Scientist: Our nanobody covers a patch of helix, strands and loop on a DUF6985 domain-containing protein from Acinetobacter. Numbering is sequential along each chain.

The target sequence is MKYRGYWLGDLTLSSFSEKAEVIVRAKRTGILPEQIDAMQLLLDMQDQIKQQATDAMFTLHEDIELMYENLQATEDIWKFLKLFQIEITDQHYYGEKDNNIAILLIFQSLWESEFCPAIEIKNGQCVAVLSGT

The starting nanobody is QVQLQESGGGLVQAGGSLRLSCAASGSTSGIRSMGWYRQAPGKQRELLASIFSGVLELYADSVKDRFTISRDNAKNTVYLQINSLKPEDTAVYYCNSYTKNSRGDEAEYWGQGTQVTVSS

This is the structural model for those sequences.
Amino acid sequence: MKYRGYWLGDLTLSSFSEKAEVIVRAKRTGILPEQIDAMQLLLDMQDQIKQQATDAMFTLHEDIELMYENLQATEDIWKFLKLFQIEITDQHYYGEKDNNIAILLIFQSLWESEFCPAIEIKNGQCVAVLSGT
Amino acid sequence: QVQLQESGGGLVQAGGSLRLSCAASGSTSGIRSMGWYRQAPGKQRELLASIFSGVLELYADSVKDRFTISRDNAKNTVYLQINSLKPEDTAVYYCNSYTKNSRGDEAEYWGQGTQVTVSS
Repeated sequence: MKYRGYWLGDLTLSSFSEKAEVIVRAKRTGILPEQIDAMQLLLDMQDQIKQQATDAMFTLHEDIELMYENLQATEDIWKFLKLFQIEITDQHYYGEKDNNIAILLIFQSLWESEFCPAIEIKNGQCVAVLSGT
Repeated sequence: QVQLQESGGGLVQAGGSLRLSCAASGSTSGIRSMGWYRQAPGKQRELLASIFSGVLELYADSVKDRFTISRDNAKNTVYLQINSLKPEDTAVYYCNSYTKNSRGDEAEYWGQGTQVTVSS
């Protein structure tokens, strides 16, 4: 039986104000240099990533009809989301080997606890907002 | 160039504790992470704990309750506190660092290892 482990930690990202569990998908033999670099870029770019994700996160809530209040600005969507998990993926997240490591910031909606949208990040940039359901 | 030197290993009775130290010297400004691994005879080396950028501590699930990684920034020294030791913790414990300089050159450095032996 092969090891299917992951590495666990906790981190508070200042842009999101919440302590979140960190999971690193790595082999028992170690965390990859590419994963270390991706984590460092996340730390450096978190404000920009949040800005990049805001309109898409707002639109996602509209599209799936999970917005229970009228917001004054799209940025206010973040008041109703709790960051609870950060996943540092491995090189095969998309199937083929990719040294551009994807990071997922996974939120829980305060409006609907089973709704867990995510920001997908590559190279310190938001590349998608995912429904997560 | 980074040099890593471990210390603190030895023989200890089951249930006891040890604190391992890893001192980094040389060109330490590029260190992105430092971590602790172990290798028992006939097994693959395994990562136990790592500390990133001085702020994020990661643990293997199997050791999170018993092992604590910490850092002394003033000395460029990383510690591994090992509590409630069991005979199966017997292994050589290695310190590791990952570095990346301003030119983007990457390197990984290993210490020589320190033996931990847990008697029943």

Colleague: The helix presents hydrophobic Pro33, Ile36 and Met39 alongside Asp37 and Gln40. The strands contribute Trp7, Leu8, Val22 and Val24, and the loop runs from Arg28 to Ile31. All structures and binding changes here come from computation, not from experiments.

Scientist: What does E57H do in the binder's CDR2?

Colleague: Computed binding goes down. Glu57 only grazes the target's Leu8, Gly9 and Asp10, and the histidine variant cannot be placed reliably, so the cause is unclear. We keep the starting design as the baseline.

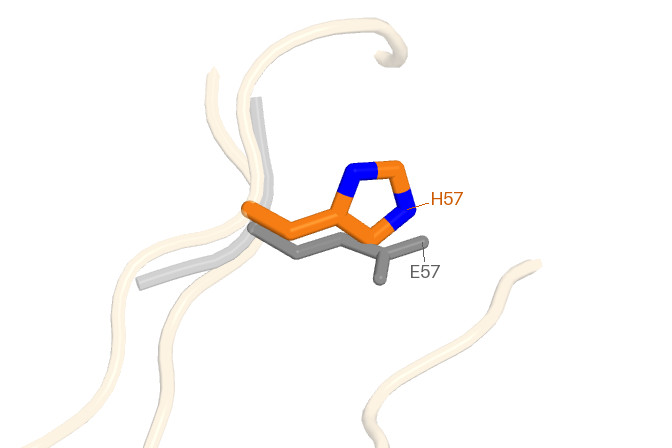
E57H, with old side chains gray, new ones orange and target residues blue in all close-ups, though none of the target is near enough to draw here. Throughout, dashed lines are the polar contacts of just the one model drawn; the discussion ignores those that don't recur across predictions.

Scientist: And E106Q, in CDR3?

Colleague: It is predicted to improve binding. Glu106 puts a negative charge near the target's Asp37, and neutral glutamine, which only brushes that residue, probably relieves the repulsion. The binder's Arg32 also gains contact with Gln40, and its Tyr98 with Asp37. This becomes the baseline.

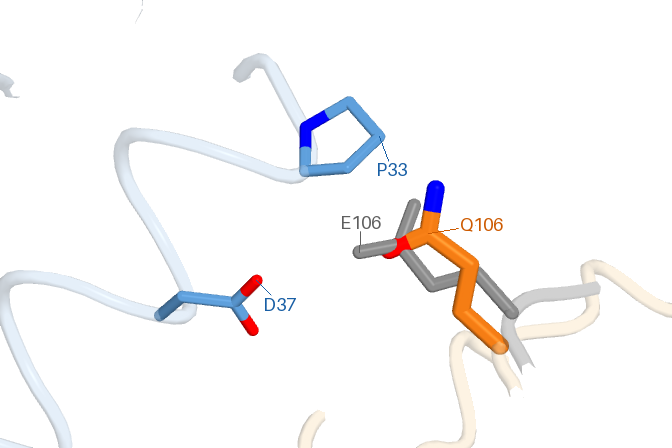
E106Q with the target's Pro33 and Asp37.

Scientist: What about S33M, in CDR1?

Colleague: That comes out ahead in the prediction. Serine hardly reaches the target's Ile36, whereas methionine lies against both Ile31 and Ile36, plausibly covering more hydrophobic surface. The binder's Leu56 gains contact with Asp10, while its Leu58 loses Met39. Met33 joins Gln106 in the baseline.

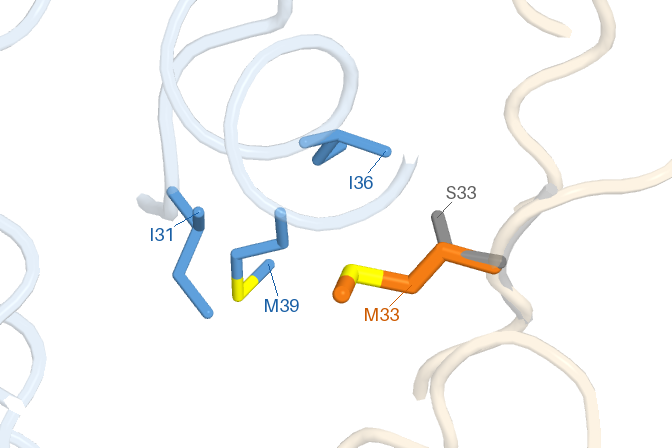
S33M with the target's Ile31, Ile36 and Met39.

Scientist: How does S53D fare in CDR2?

Colleague: Predicted binding is reduced. Ser53 hydrogen-bonds to the target's Gln40, while aspartate only skims Gln40 and Leu43. Trading that bond for an unpartnered charge is the likely cost. The Leu56 contact with Asp10 also disappears. Serine stays.

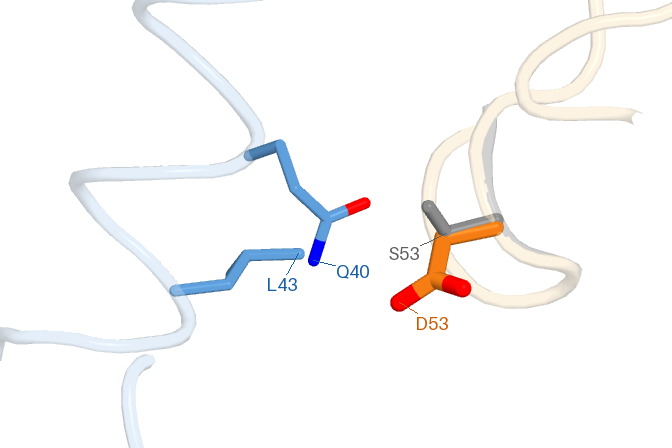
S53D with the target's Gln40 and Leu43.

Scientist: Suppose we reverse a CDR2 charge with E57K?

Colleague: It is predicted to impair binding. Lysine remains as loosely associated with the target's Leu8, Gly9 and Asp10 as glutamate, forming no salt bridge, and Leu56 again loses Asp10. These contacts do little to explain why glutamate beats both histidine and lysine, but we keep it.

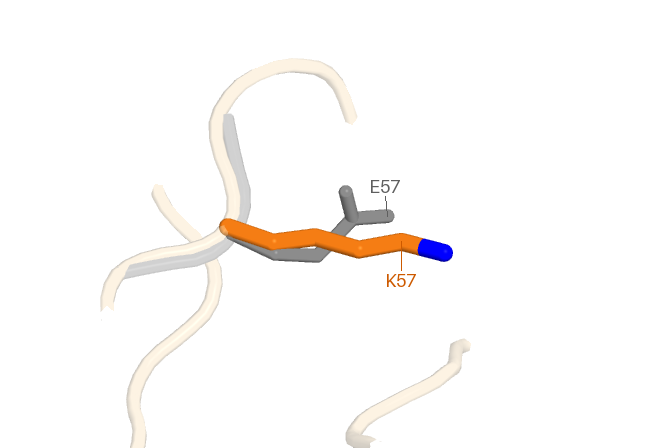
E57K, with no target residue near enough to draw.

Scientist: What happens with F52T, also in CDR2?

Colleague: Computed binding goes down sharply. Phe52 rests across the target helix, touching Ile36, Met39, Gln40 and Leu43. The threonine variant has no dependable modelled arrangement, but so small a side chain presumably cannot replace the ring's coverage. The baseline stands.

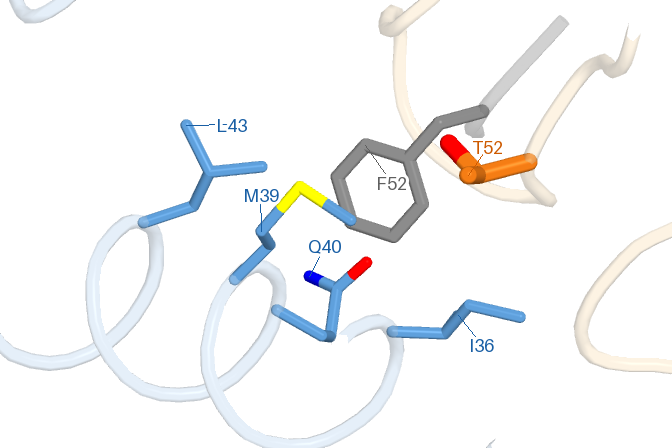
F52T with the target's Ile36, Met39, Gln40 and Leu43.

Scientist: And S50M, in the same loop?

Colleague: It comes out behind in the prediction. Methionine turns serine's faint contact with the target's Ile31 into a close one, but the binder's Met33 loses Ile31, and Leu56 loses Asp10. The two methionines may compete for the same space, so Ser50 remains.

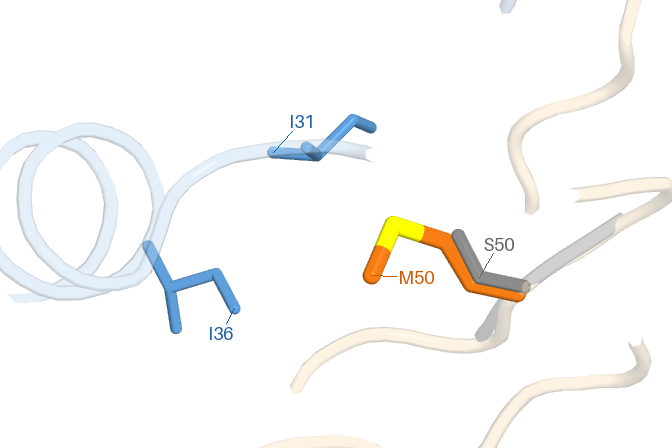
S50M with the target's Ile31 and Ile36.

Scientist: What does L58D do, further along CDR2?

Colleague: It is predicted to be very damaging. Leu58 nestles against Val22 and Val24 on the target's strand. The variant's placement is uncertain, but burying a carboxylate against valines would be expected to cost a great deal. We retain leucine.

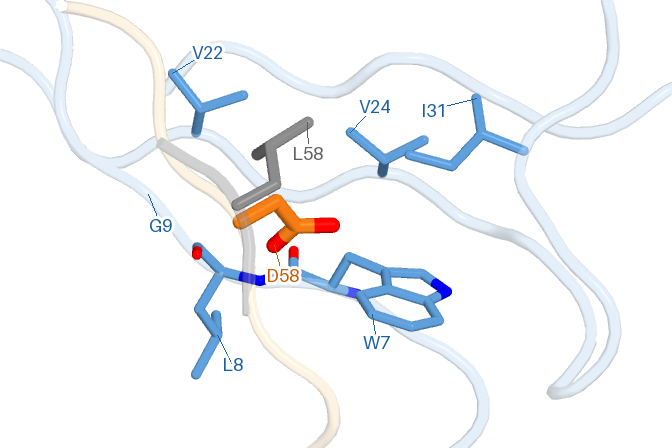
L58D laid onto the earlier design's pose, with the target's Trp7, Leu8, Gly9, Val22, Val24 and Ile31.

Scientist: How about R32N, in CDR1?

Colleague: Predicted binding is essentially unchanged. Arg32 forms a salt bridge with the target's Asp37 and leans on Gln40, while asparagine just grazes Ile36 and Gln40. Leu56 loses Asp10 too. The bridge seems dispensable in this setting, but with nothing gained, arginine stays.

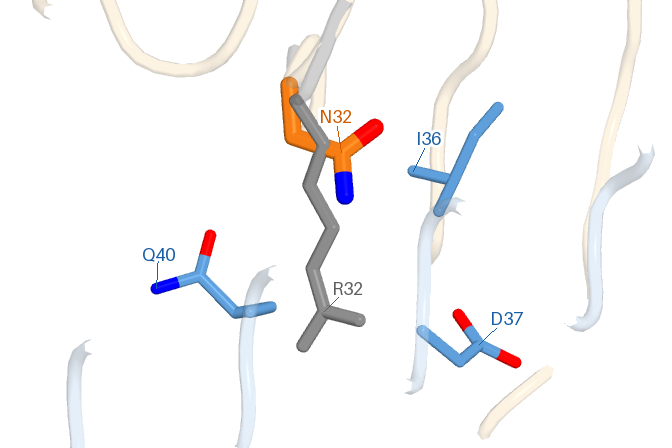
R32N with the target's Ile36, Asp37 and Gln40.

Scientist: And Y59L, in CDR2?

Colleague: It is predicted to be tolerated, with about the same result as the baseline. Tyrosine and leucine both make a backbone-to-backbone hydrogen bond with the target's Leu8, which probably explains why the side chain matters little. Tyr59 is kept.

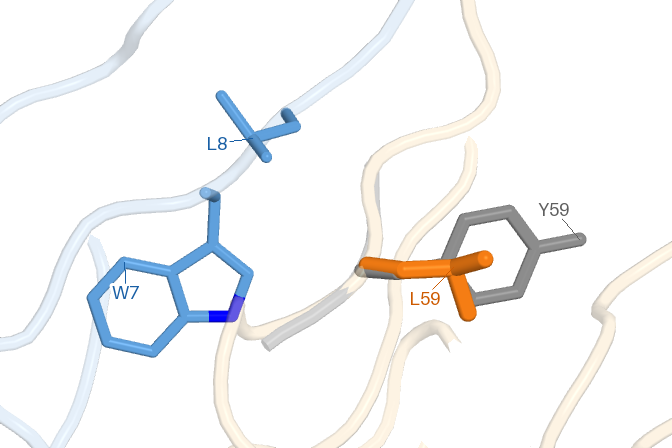
Y59L with the target's Trp7 and Leu8.

Scientist: What comes of Y98D, in CDR3?

Colleague: Computed binding goes up. Tyr98 lies against the target's Pro33, Ile36 and Asp37 and hydrogen-bonds to Asp37, whereas aspartate keeps only Ile36. The binder's Gln106 now settles against Pro33, and Leu56 loses Asp10. Removing the ring may let CDR3 sit better, though the contacts don't really explain the gain. The baseline now carries S33M+Y98D+E106Q.

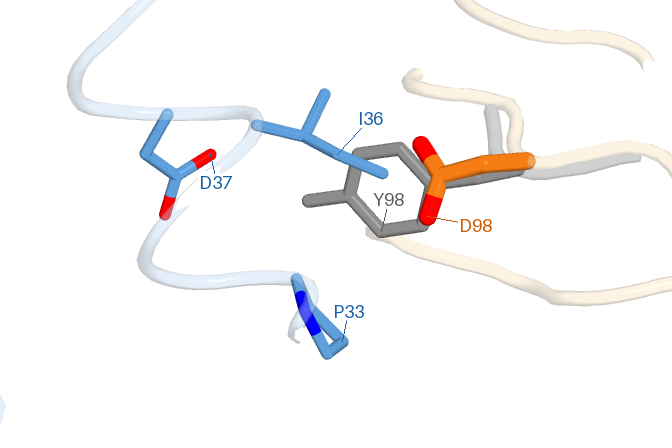
Y98D with the target's Pro33, Ile36 and Asp37.

Scientist: What if that position then takes D98L?

Colleague: It comes out far behind in the prediction. Leucine touches the target's Ile36 just as aspartate does, but the binder's Leu58 loses Val22, and its Asp61 loses a backbone hydrogen bond to Tyr6. Since aspartate beats both tyrosine and leucine, a small polar residue may help seat the whole binder. Asp98 stays.

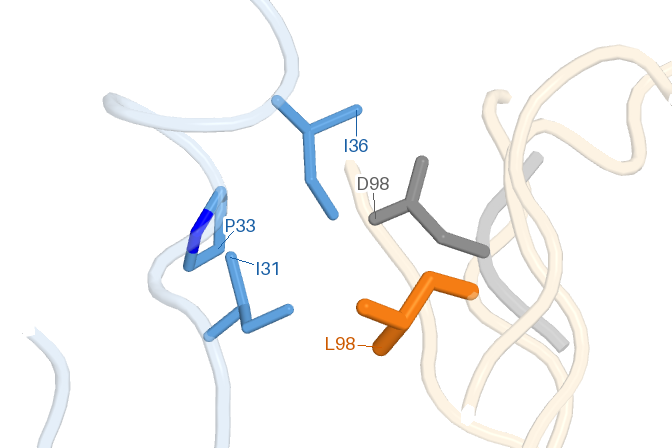
D98L with the target's Ile31, Pro33 and Ile36.

Scientist: How does F52W do in CDR2?

Colleague: Predicted binding is greatly reduced. Tryptophan keeps phenylalanine's contacts with the target's Ile36, Met39 and Gln40 but misses Leu43. With smaller threonine also faring badly, this site appears to need a close match in size and shape. We hold on to Phe52.

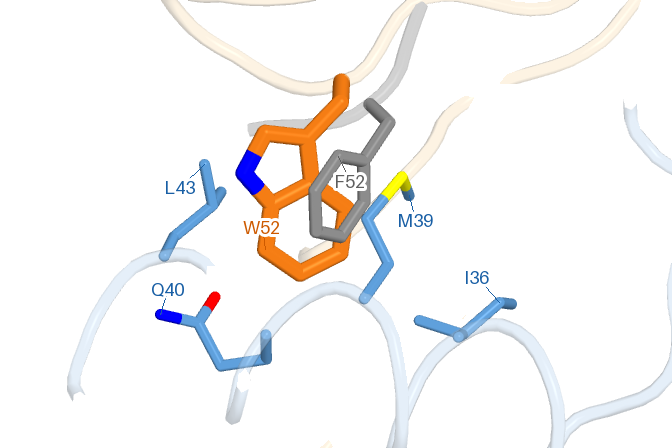
F52W with the target's Ile36, Met39, Gln40 and Leu43.

Scientist: What about R32V, in CDR1?

Colleague: It is predicted to impair binding severely. In this baseline Arg32 rests on the target's Ile36 as well as pairing with Asp37. Valine loses the salt bridge and only skims Ile36 and Gln40, while Leu58 loses Val22. Arginine remains.

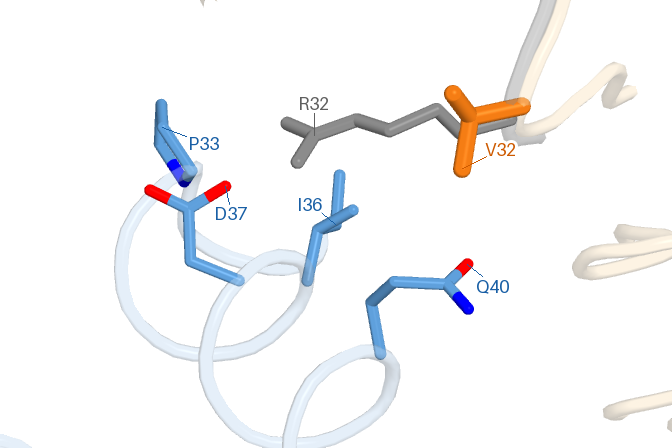
R32V with the target's Pro33, Ile36, Asp37 and Gln40.

Scientist: And R32K?

Colleague: Computed binding goes down steeply. Despite its charge, lysine makes no bridge to the target's Asp37 and has only glancing contact with Ile36 and Gln40. The binder's Leu58 loses Val22, and Asp61 loses its bond to Tyr6. Asparagine was tolerated while Tyr98 was present, so arginine may matter more alongside Asp98, though no variant tests that directly. The baseline is unchanged.

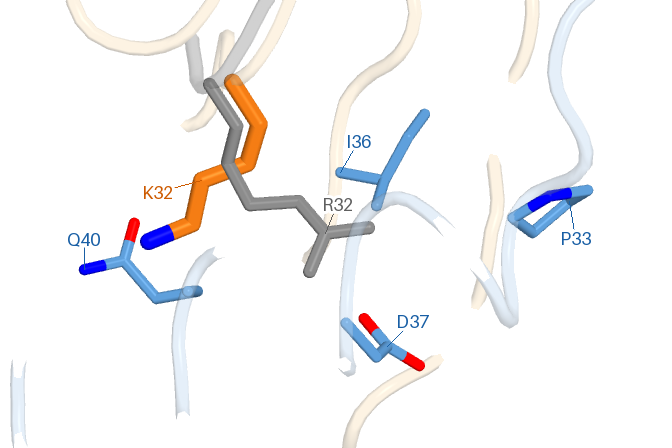
R32K with the target's Pro33, Ile36, Asp37 and Gln40.

Scientist: What does M33F do in CDR1?

Colleague: It is predicted to be damaging. Phenylalanine meets the target's Ile31 and Ile36 just as methionine does, so the contacts alone give no reason. Perhaps methionine offers reach that serine lacks and flexibility that a ring lacks. Met33 stays.

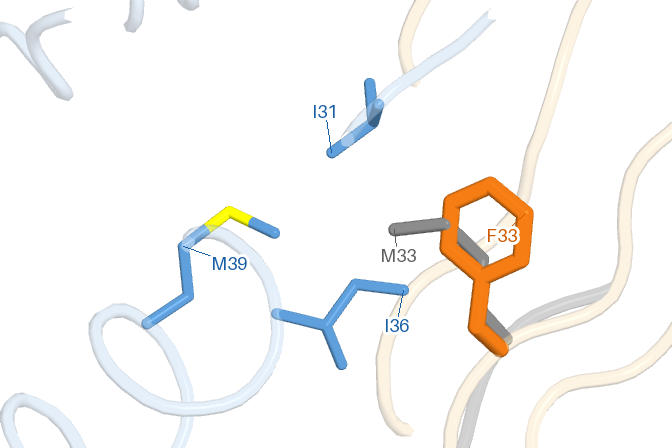
M33F with the target's Ile31, Ile36 and Met39.

Scientist: Which design is best overall?

Colleague: S33M+Y98D+E106Q, which comes out far ahead of the start in the prediction and has a confidently modelled interface.

Its sequence is QVQLQESGGGLVQAGGSLRLSCAASGSTSGIRMMGWYRQAPGKQRELLASIFSGVLELYADSVKDRFTISRDNAKNTVYLQINSLKPEDTAVYYCNSDTKNSRGDQAEYWGQGTQVTVSS

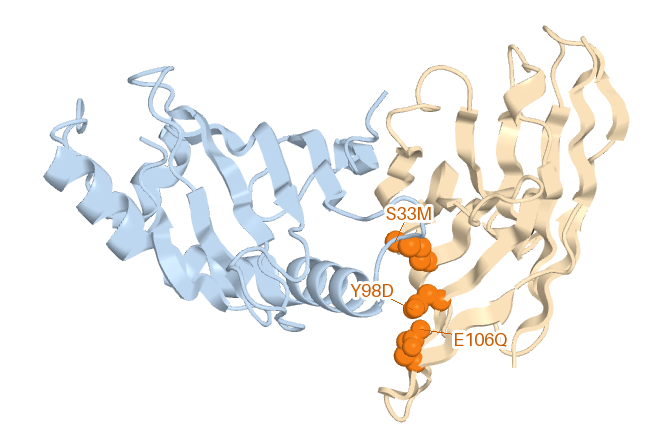
The final complex, with the target pale blue, the binder pale orange and the side chains changed by S33M+Y98D+E106Q as orange spheres.

Scientist: So what does this target want from a binder?

Colleague: The predictions favor well-fitted hydrophobic side chains: the binder's Phe52 across the helix, Met33 against Ile31 and Ile36, and Leu58 on Val22 and Val24. Around the target's Asp37, they favor neutral Gln106 and small, polar Asp98, with Arg32 supplying a salt bridge. Ser53 and Glu57 are best retained, while position 59 bonds through its backbone and accepts leucine. The binder's Lys100 also pairs with Asp37, and framework residues Glu46, Leu47, Ala60 and Asp61 hold the target's loop and strand, though none of these is varied here.

The predictions argue against glutamate at 106, acidic residues at 53 or 58, threonine or tryptophan at 52, extra bulk at 50, a rigid ring at 33 and large hydrophobic residues at 98. With Asp98 in place, they also disfavor replacing Arg32, even with lysine.